The starting design was a 93-residue minibinder that lay with its first two helices against a largely helical face of its target, a core-binding (CB) domain-containing protein from Actinomycetes. Every structure and every effect on binding described here was computed rather than measured.

Target: MPLLDLTKITTGLSKTWTGYLGDWDRTLRSAGHPETTRYNYLLAATQLARYLEEYSPDPDADDAADDPCEVTKAHIEAFQAWMIETRSGATALNKHKGLQQFFNG

Starting design: SEKEKFERKRLKKKSAVMEALNDTGKELDELSKAIKENPGDKKLLNGAREFFETWNGVFGFFAFVLQKKHGDTEFAKEFAKFSDKFTKFFASQ

A model of the two together, with the target as the first chain:
Amino acid sequence: MPLLDLTKITTGLSKTWTGYLGDWDRTLRSAGHPETTRYNYLLAATQLARYLEEYSPDPDADDAADDPCEVTKAHIEAFQAWMIETRSGATALNKHKGLQQFFNG
Amino acid sequence: SEKEKFERKRLKKKSAVMEALNDTGKELDELSKAIKENPGDKKLLNGAREFFETWNGVFGFFAFVLQKKHGDTEFAKEFAKFSDKFTKFFASQ
Repeated sequence: MPLLDLTKITTGLSKTWTGYLGDWDRTLRSAGHPETTRYNYLLAATQLARYLEEYSPDPDADDAADDPCEVTKAHIEAFQAWMIETRSGATALNKHKGLQQFFNG
Repeated sequence: SEKEKFERKRLKKKSAVMEALNDTGKELDELSKAIKENPGDKKLLNGAREFFETWNGVFGFFAFVLQKKHGDTEFAKEFAKFSDKFTKFFASQ
């Protein structure tokens, strides 16, 4: 089975998110990027999209779950904080600290 | 006016992702220093690499979106510098 299944990785995302991600994959393929590289890139973007669907932190952010063009710095910062709190390895990153300073401004 | 509204959204988006890119680059500079100061700390290296790979993908996506939607190459140029710098760093580890 292929590592990158665009239908699977974008399941449940808005039409606009899915459209941009599909177009990006085509561009990456045309530029000669291998499947593993395209998978990692698309996965990263879909993690943000899924975060916005589930944990929309800003009342104005209703549009960001529907359209990547509506993503703001506040959305990015909230997602980074969520990742640090929930991802393996986050403790090692917090030990060396720059991430805490980033979120506090 | 609709034109002013679109221009404010475009300017707000560009500024927001550029600020996030710069802040993330600063964070990765600090992580790079910590990695050099703690050779052999595999959890630190692997965590930092995962952090970079995630944001390389996210900012790469926004470079694509801004260029495709708005014809804006400025963010893509700055993203390329960010991506190149840290790809080379992690390749050397």

Helix 2 did most of the packing, with binder Phe61, Phe62 and Phe64 set among target residues that included Tyr20, Trp24, Leu48 and Pro68. Helix 1 made a more polar set of contacts, notably with target Lys73 and Gln80. This sequence was the first working design, and each variant was built on and compared with the working design of the moment.

## Variant 1: Ala20Met/Thr54Lys

Think of Ala20Met/Thr54Lys as a large downgrade to predicted binding. Met20 kept alanine's contact with target Ile76 and reached target Lys73, which lost its salt bridge to binder Asp23. Lys54 stayed against target Met83 and added a hydrogen bond to target Gln47. The broken bridge, or a charge placed beside nonpolar surface, may have outweighed these additions.

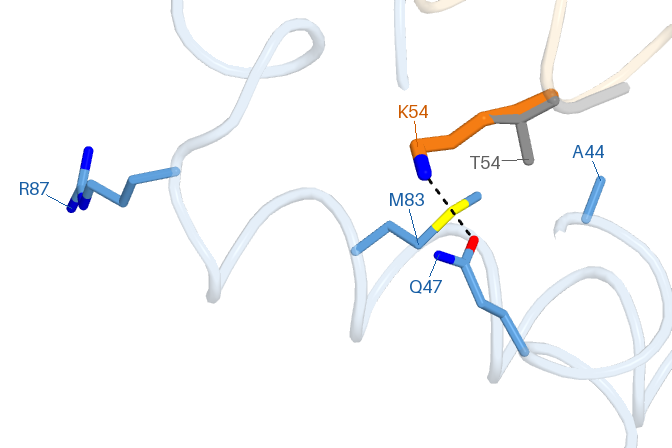
Thr54Lys, with the old side chain gray, the new one orange, and target Ala44, Gln47, Met83 and Arg87 blue. Each close-up shows one of several predicted models, with close polar atoms joined by dashes; the description keeps to bonds found in a majority of the models.

## Variant 2: Glu19Met/Leu31Lys/Phe64Tyr

Per the model, Glu19Met/Leu31Lys/Phe64Tyr probably lowered affinity a great deal. Met19 still touched target Lys73 but could not pair with its charge, and Lys31 gave up leucine's packing against target Leu93. Tyr64 kept the old ring's neighbors, so the helix 1 losses looked the likelier cause, although the three mutations were not separated.

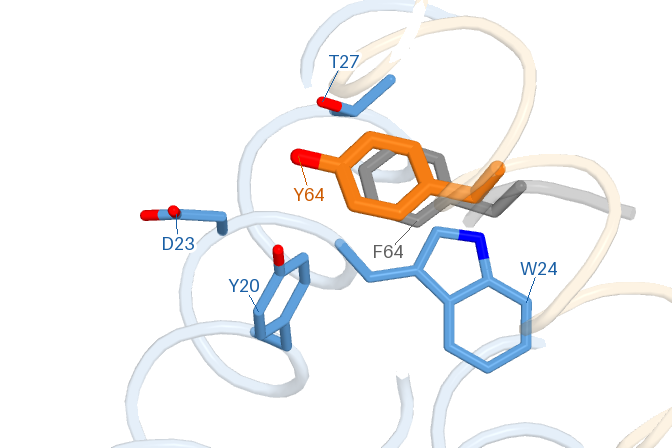
Phe64Tyr beside target Tyr20, Asp23, Trp24 and Thr27.

## Variant 3: Phe62Ser/Phe64Tyr

When Phe62Ser/Phe64Tyr was modeled, the complex was severely destabilized. The binder could not be placed reliably, leaving no new contacts to read. Phe62 had rested on target Leu48, Pro68 and Val71, and Phe64 on target Asp23, Trp24 and Thr27. A small, polar serine would plausibly suit the first patch poorly, though the tyrosine may have contributed.

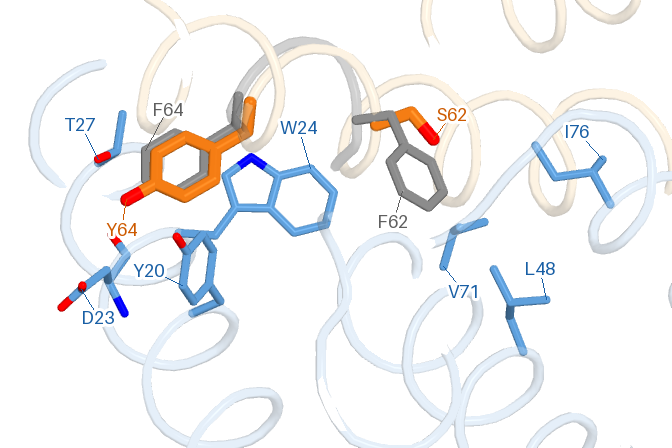
Phe62Ser/Phe64Tyr with target Tyr20, Trp24, Leu48, Val71 and Ile76.

## Variant 4: Thr24Val/Phe51Tyr/Phe79Trp

The binding verdict on Thr24Val/Phe51Tyr/Phe79Trp was a predicted improvement. Trp79 reached from helix 3 to target Tyr41, where phenylalanine had made no lasting contact, and the ring at binder position 51 moved from target Leu93 to Met83. Val24 forfeited a hydrogen bond to target Gln80, and binder Asp23 lost its salt bridge, but the new packing apparently more than compensated. This became the working design.

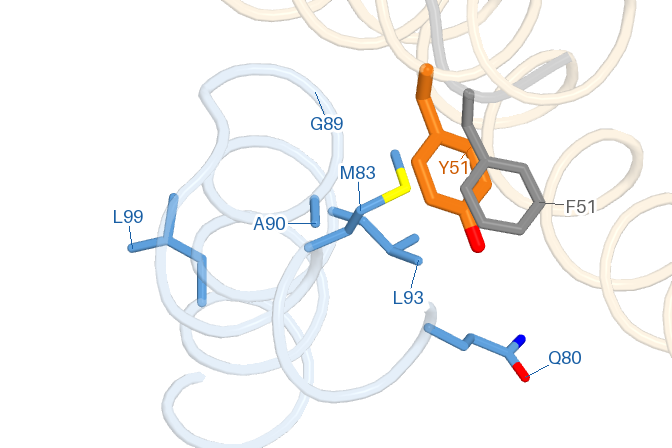
Phe51Tyr among target Gln80, Met83, Leu93 and Leu99.

## Variant 5: Asp23His/Gly57Met

For Asp23His/Gly57Met, the expected strength of binding shrank sharply. His23 only grazed target Gln80, replacing an aspartate that by then had no steady partner. Gly57 had lain just off target Trp24, Tyr41, Ala44 and Ala45. Methionine pressed on target Asn40, Tyr41 and Ala44, while binder Tyr51, Thr54 and Val58 each lost a contact, as though the added bulk had propped helix 2 away.

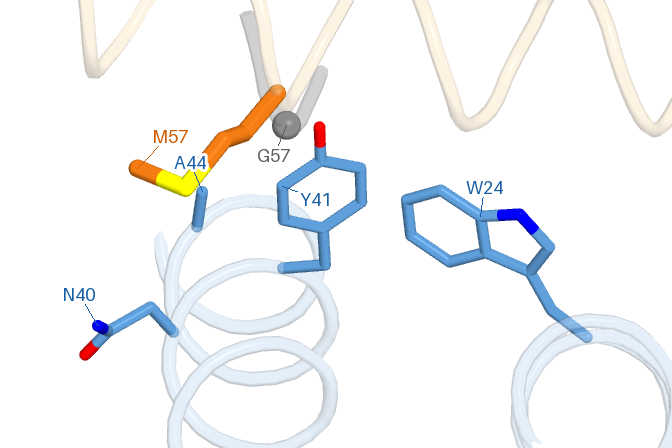
Gly57Met facing target Trp24, Asn40, Tyr41 and Ala44.

## Variant 6: Gly57Val/Phe64Met

Modeled engagement of the target waned greatly with Gly57Val/Phe64Met. Val57 packed against target Trp24, Tyr41 and Ala44, which glycine had only skimmed, but binder Thr54, Val58 and Trp79 lost contacts. Met64 kept target Trp24 and traded target Asp23 and Thr27 for Tyr20. Crowding at position 57 again seemed likely, perhaps compounded by the missing aromatic ring.

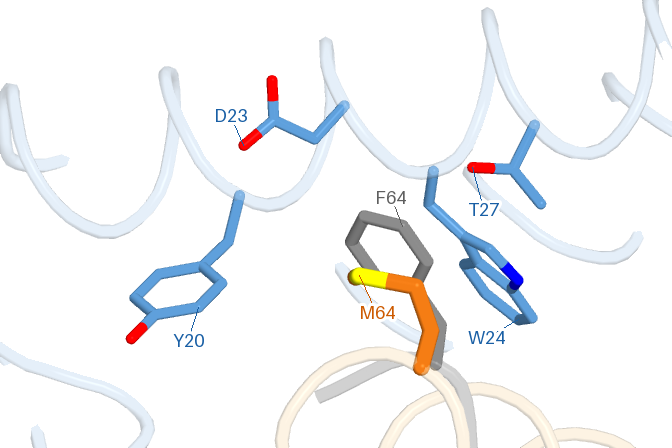
Phe64Met beside target Tyr20, Asp23, Trp24 and Thr27.

## Variant 7: Gly47Gln/Gly57Val

Gly47Gln/Gly57Val amounted to a steep downgrade in computed binding. Gln47 merely brushed target Ala92, as glycine had brushed target Gly89, while Val57 bore on target Tyr41 and Ala44. The binder shifted, and helix 1 lost contacts with target Cys69, Lys73 and Leu93. The snug fit around Gly57 appeared to leave no room for a branched side chain.

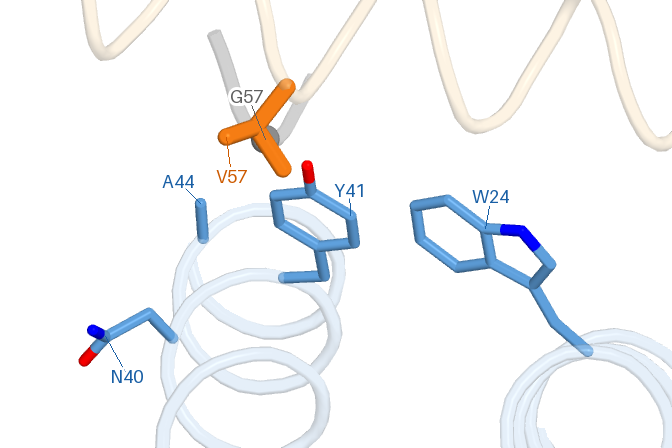
Gly57Val facing target Trp24, Asn40, Tyr41 and Ala44.

## Variant 8: Ala16Glu/Glu37Ile

According to the model, Ala16Glu/Glu37Ile probably left affinity about where it was. Glu16 kept alanine's packing on target Lys73 and added a hydrogen bond to its backbone, while position 37 stayed clear of the target. Binder Asp23 regained its salt bridge, but binder Lys13 and Tyr51 lost packing, so the changes may have canceled. Neither mutation was kept.

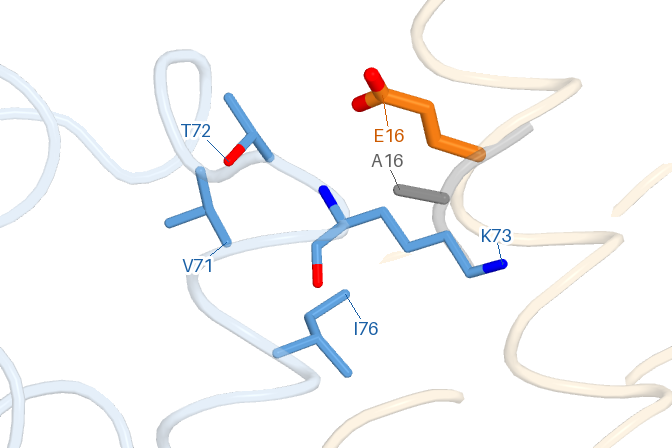
Ala16Glu near target Val71, Thr72, Lys73 and Ile76.

## Variant 9: Glu50Gln/Phe62Val

With Glu50Gln/Phe62Val, the modeled complex was destabilized. Gln50 exchanged a salt bridge with target Arg87 for a hydrogen bond to the backbone of target Gly89. Val62 fell short of target Leu48, Pro68 and Val71, which phenylalanine had covered. Either the lost charge pair or the vacated hydrophobic patch could have been responsible.

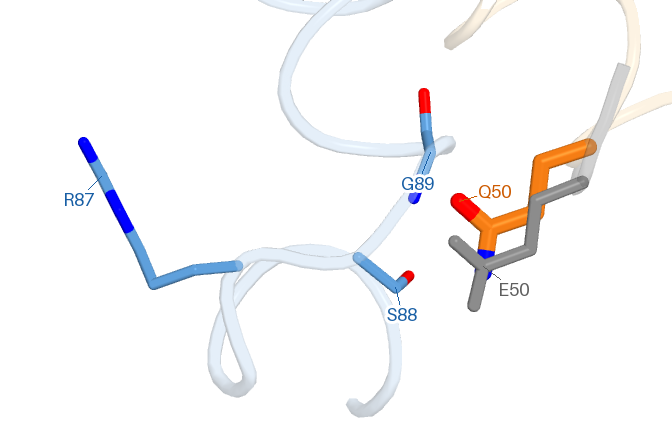
Glu50Gln beside target Arg87, Ser88 and Gly89.

## Variant 10: Ala16Gln/Val24Thr

For Ala16Gln/Val24Thr, the predicted verdict was improved binding. Where alanine had only packed on target Lys73, Gln16 also hydrogen-bonded to its backbone and touched target Thr72. Restoring Thr24 recovered the hydrogen bond to target Gln80, and binder Asp23 again paired with target Lys73. Together the mutations seemed to seat helix 1 better, and both entered the working design.

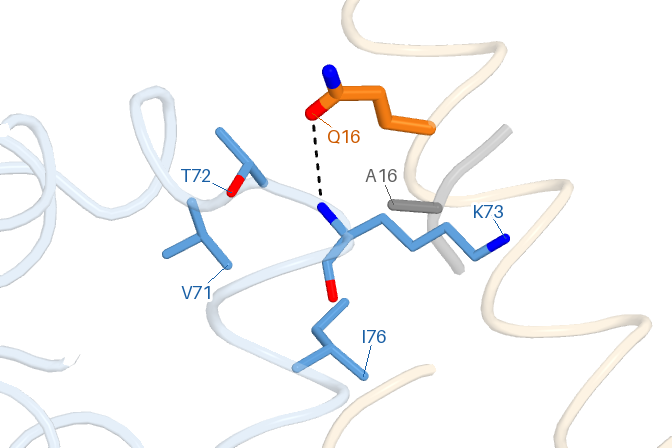
Ala16Gln near target Val71, Thr72, Lys73 and Ile76.

## Variant 11: Trp55Ser/His70Phe

Predicted engagement of the target intensified with Trp55Ser/His70Phe. Trp55 had spread over target Ile76, Phe79, Gln80 and Met83, whereas serine simply hydrogen-bonded to Gln80, a role that binder Tyr51 gave up. Tyr51 regained target Met83, and binder Thr54 and Val58 settled on target Phe79, suggesting that the tryptophan had obstructed its neighbors. Position 70 made no steady contact before or after, though an indirect contribution remained possible. Both mutations were carried forward.

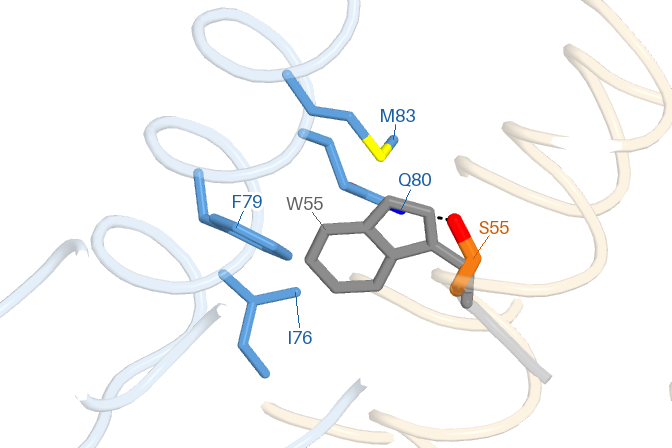
Trp55Ser with target Ile76, Phe79, Gln80 and Met83.

## Variant 12: Glu30Gln/Asn56Thr

Think of Glu30Gln/Asn56Thr as roughly neutral for predicted binding. Gln30 came just within reach of target Leu99 and Gln100, and Thr56 grazed target Tyr41 as asparagine had. Both positions seemed too peripheral for such mild substitutions to matter, and the working design stood.

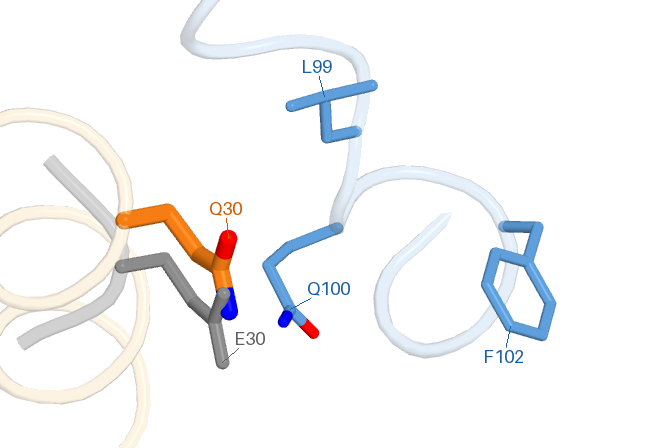
Glu30Gln near target Leu99, Gln100 and Phe102.

## Variant 13: Lys13Phe/Phe62Ile

Per the model, Lys13Phe/Phe62Ile probably made little difference to affinity. Phe13 packed on target Cys69 and Val71 but lost lysine's hydrogen bonds to the backbone there, and Ile62 retained only target Ile76 of phenylalanine's partners. A new salt bridge from binder Lys9 to target Glu70 may have helped, but the contacts did not fully explain the tolerance. The pair was not kept.

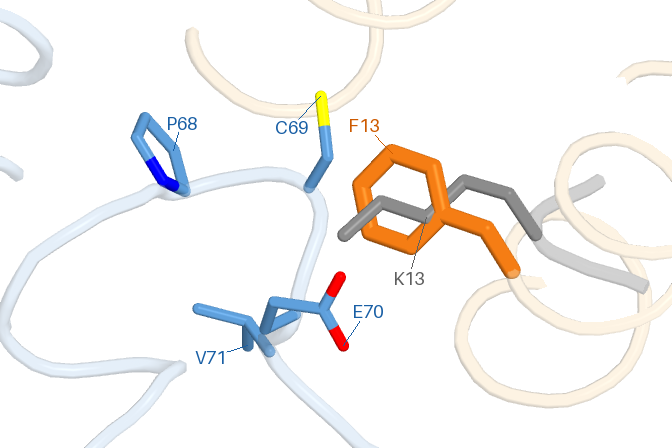
Lys13Phe beside target Pro68, Cys69, Glu70 and Val71.

## Variant 14: Ala20Val/Glu27Gln

For Ala20Val/Glu27Gln, the computed strength of binding held about level. Val20 added target Lys73 to its contact with target Ile76, and Gln27 extended from target Phe102 to Leu99 and Phe103. Target Lys73, however, lost its polar bonds to binder Gln16 and Asp23, possibly offsetting the extra packing. The working design was unchanged.

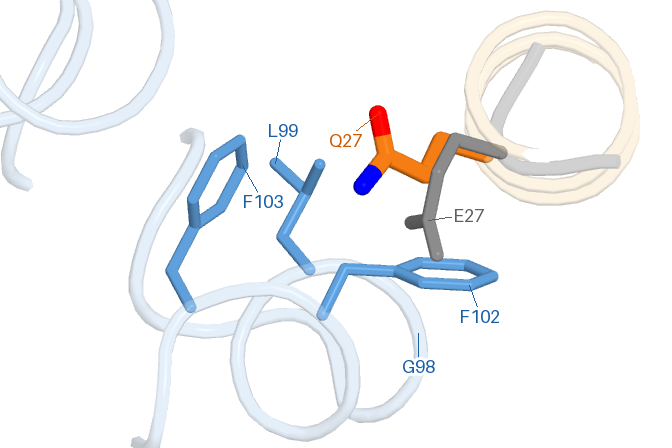
Glu27Gln with target Gly98, Leu99, Phe102 and Phe103.

## Variant 15: Lys43Asp/Trp79His

When Lys43Asp/Trp79His was modeled, the complex was essentially unaffected. Position 43 stayed at the rim, brushing target Gly89 and Ala92 instead of Lys95. His79 lost tryptophan's contact with target Tyr41, hinting that this helix 3 contact was dispensable here. Neither mutation was retained.

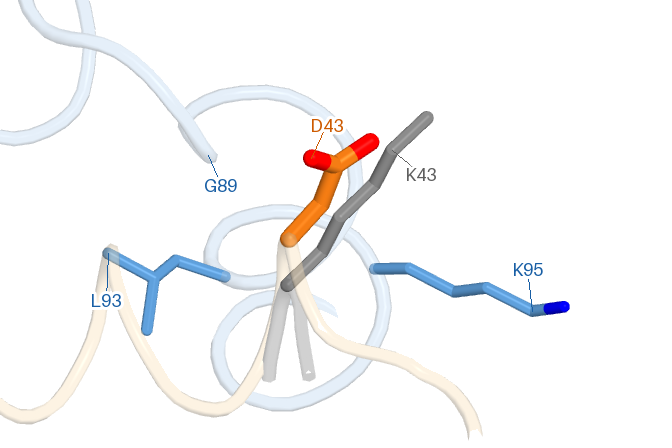
Lys43Asp near target Gly89, Leu93 and Lys95.

## Variant 16: Phe62Tyr/Lys69Gln

The verdict on Phe62Tyr/Lys69Gln was that predicted binding stayed about steady. Tyr62 remained on target Pro68 and Val71 and hydrogen-bonded to the Pro68 backbone, perhaps making up for lost packing on target Leu48 and Ile76. Gln69 touched target Cys69 as lysine had. The working design stayed as it was.

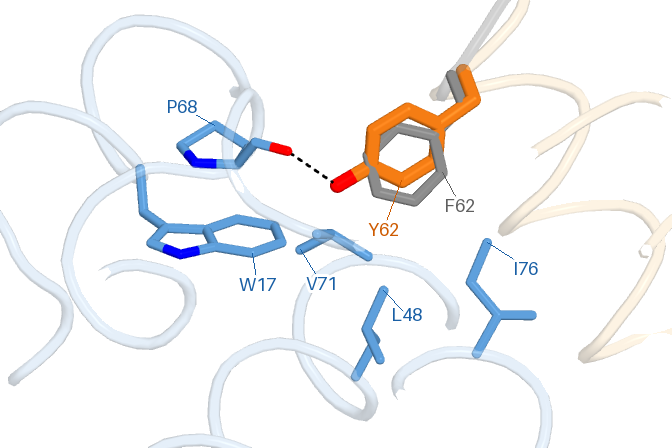
Phe62Tyr among target Trp17, Leu48, Pro68, Val71 and Ile76.

## Variant 17: Gln16Trp/Gly57Ile

With Gln16Trp/Gly57Ile, modeled engagement of the target fell away steeply. Trp16 still lay on target Thr72 and Lys73 but lacked glutamine's hydrogen bond. Ile57 pressed on target Tyr41 and Ala44, and binder Ala20, Glu27 and Leu31 lost packing. The result fitted the earlier signs of crowding at position 57, although Trp16 may have shared the blame.

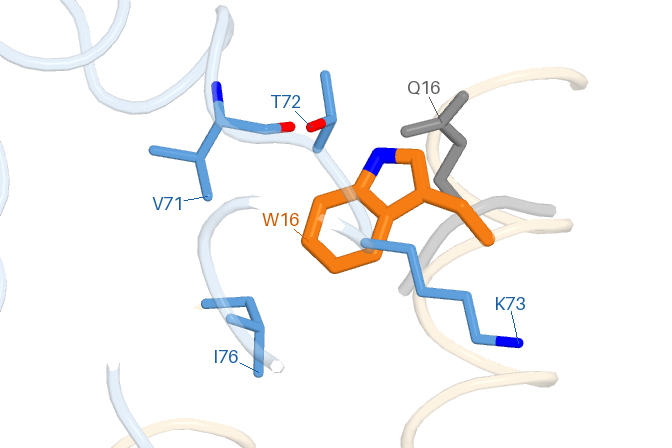
Gln16Trp near target Val71, Thr72, Lys73 and Ile76.

## Variant 18: Glu27Gln/Gly47Ala

Glu27Gln/Gly47Ala came out about neutral for computed binding. Gln27 rested on target Phe102 as glutamate had, suggesting that the charge mattered little. Ala47 reached target Gly89 and Leu93, where glycine had made no steady contact, without evident benefit. Neither mutation was adopted.

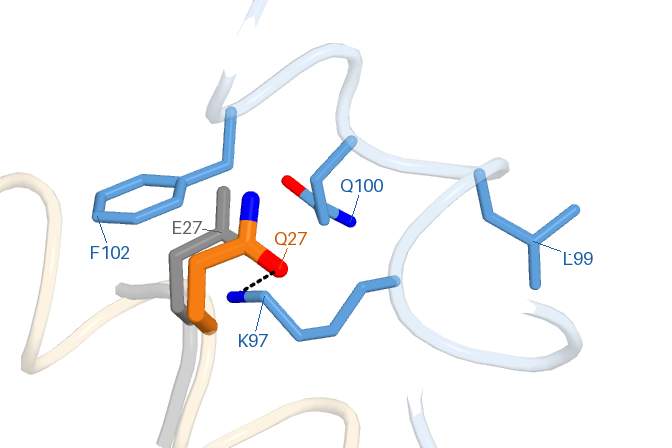
Glu27Gln with target Lys97, Leu99, Gln100 and Phe102.

## The final design and the target's preferences

Variant 11 was the best design overall and was predicted to bind far better than the start, from which it differed by Ala16Gln/Phe51Tyr/Trp55Ser/His70Phe/Phe79Trp. Its interface was modeled with confidence.

Final design: SEKEKFERKRLKKKSQVMEALNDTGKELDELSKAIKENPGDKKLLNGAREYFETSNGVFGFFAFVLQKKFGDTEFAKEWAKFSDKFTKFFASQ

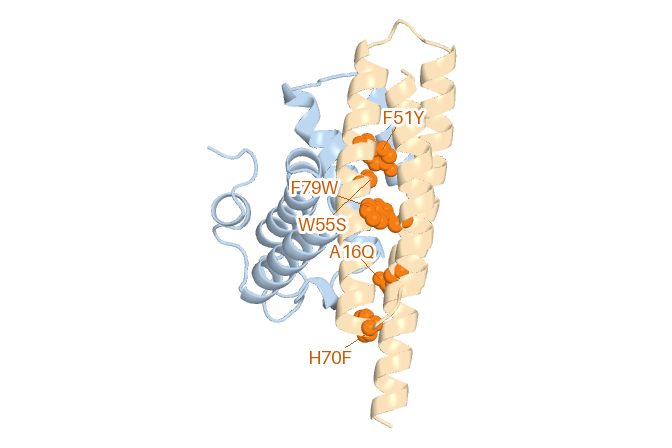
The final complex, with the target pale blue, the binder pale orange, and side chains that differ from the start as orange spheres.

The predictions favored a hydrophobic helix 2 lying close against the target. Binder Phe61, which was never varied, and Phe64 covered the surface around target Tyr20 and Trp24, while binder Tyr51, Thr54 and Val58 packed around target Phe79 and Met83. Position 62 appeared to need a sizable, mostly nonpolar side chain, since variants with isoleucine or tyrosine held level and those with valine or serine fell. Small residues suited the spaces between: serine at 55 accompanied a gain, and every variant that replaced Gly57 did far worse, albeit always alongside a second mutation.

Around this core, the predictions favored polar partners: binder Lys13 and Gln16 for the target backbone between Pro68 and Lys73, binder Glu19 and Asp23 for target Lys73, binder Thr24 and Ser55 for target Gln80, and binder Glu50 for target Arg87. They argued most consistently against bulk at position 57, and more tentatively against a small residue at 62, replacing Phe64, or putting lysine at the packing positions 31 and 54.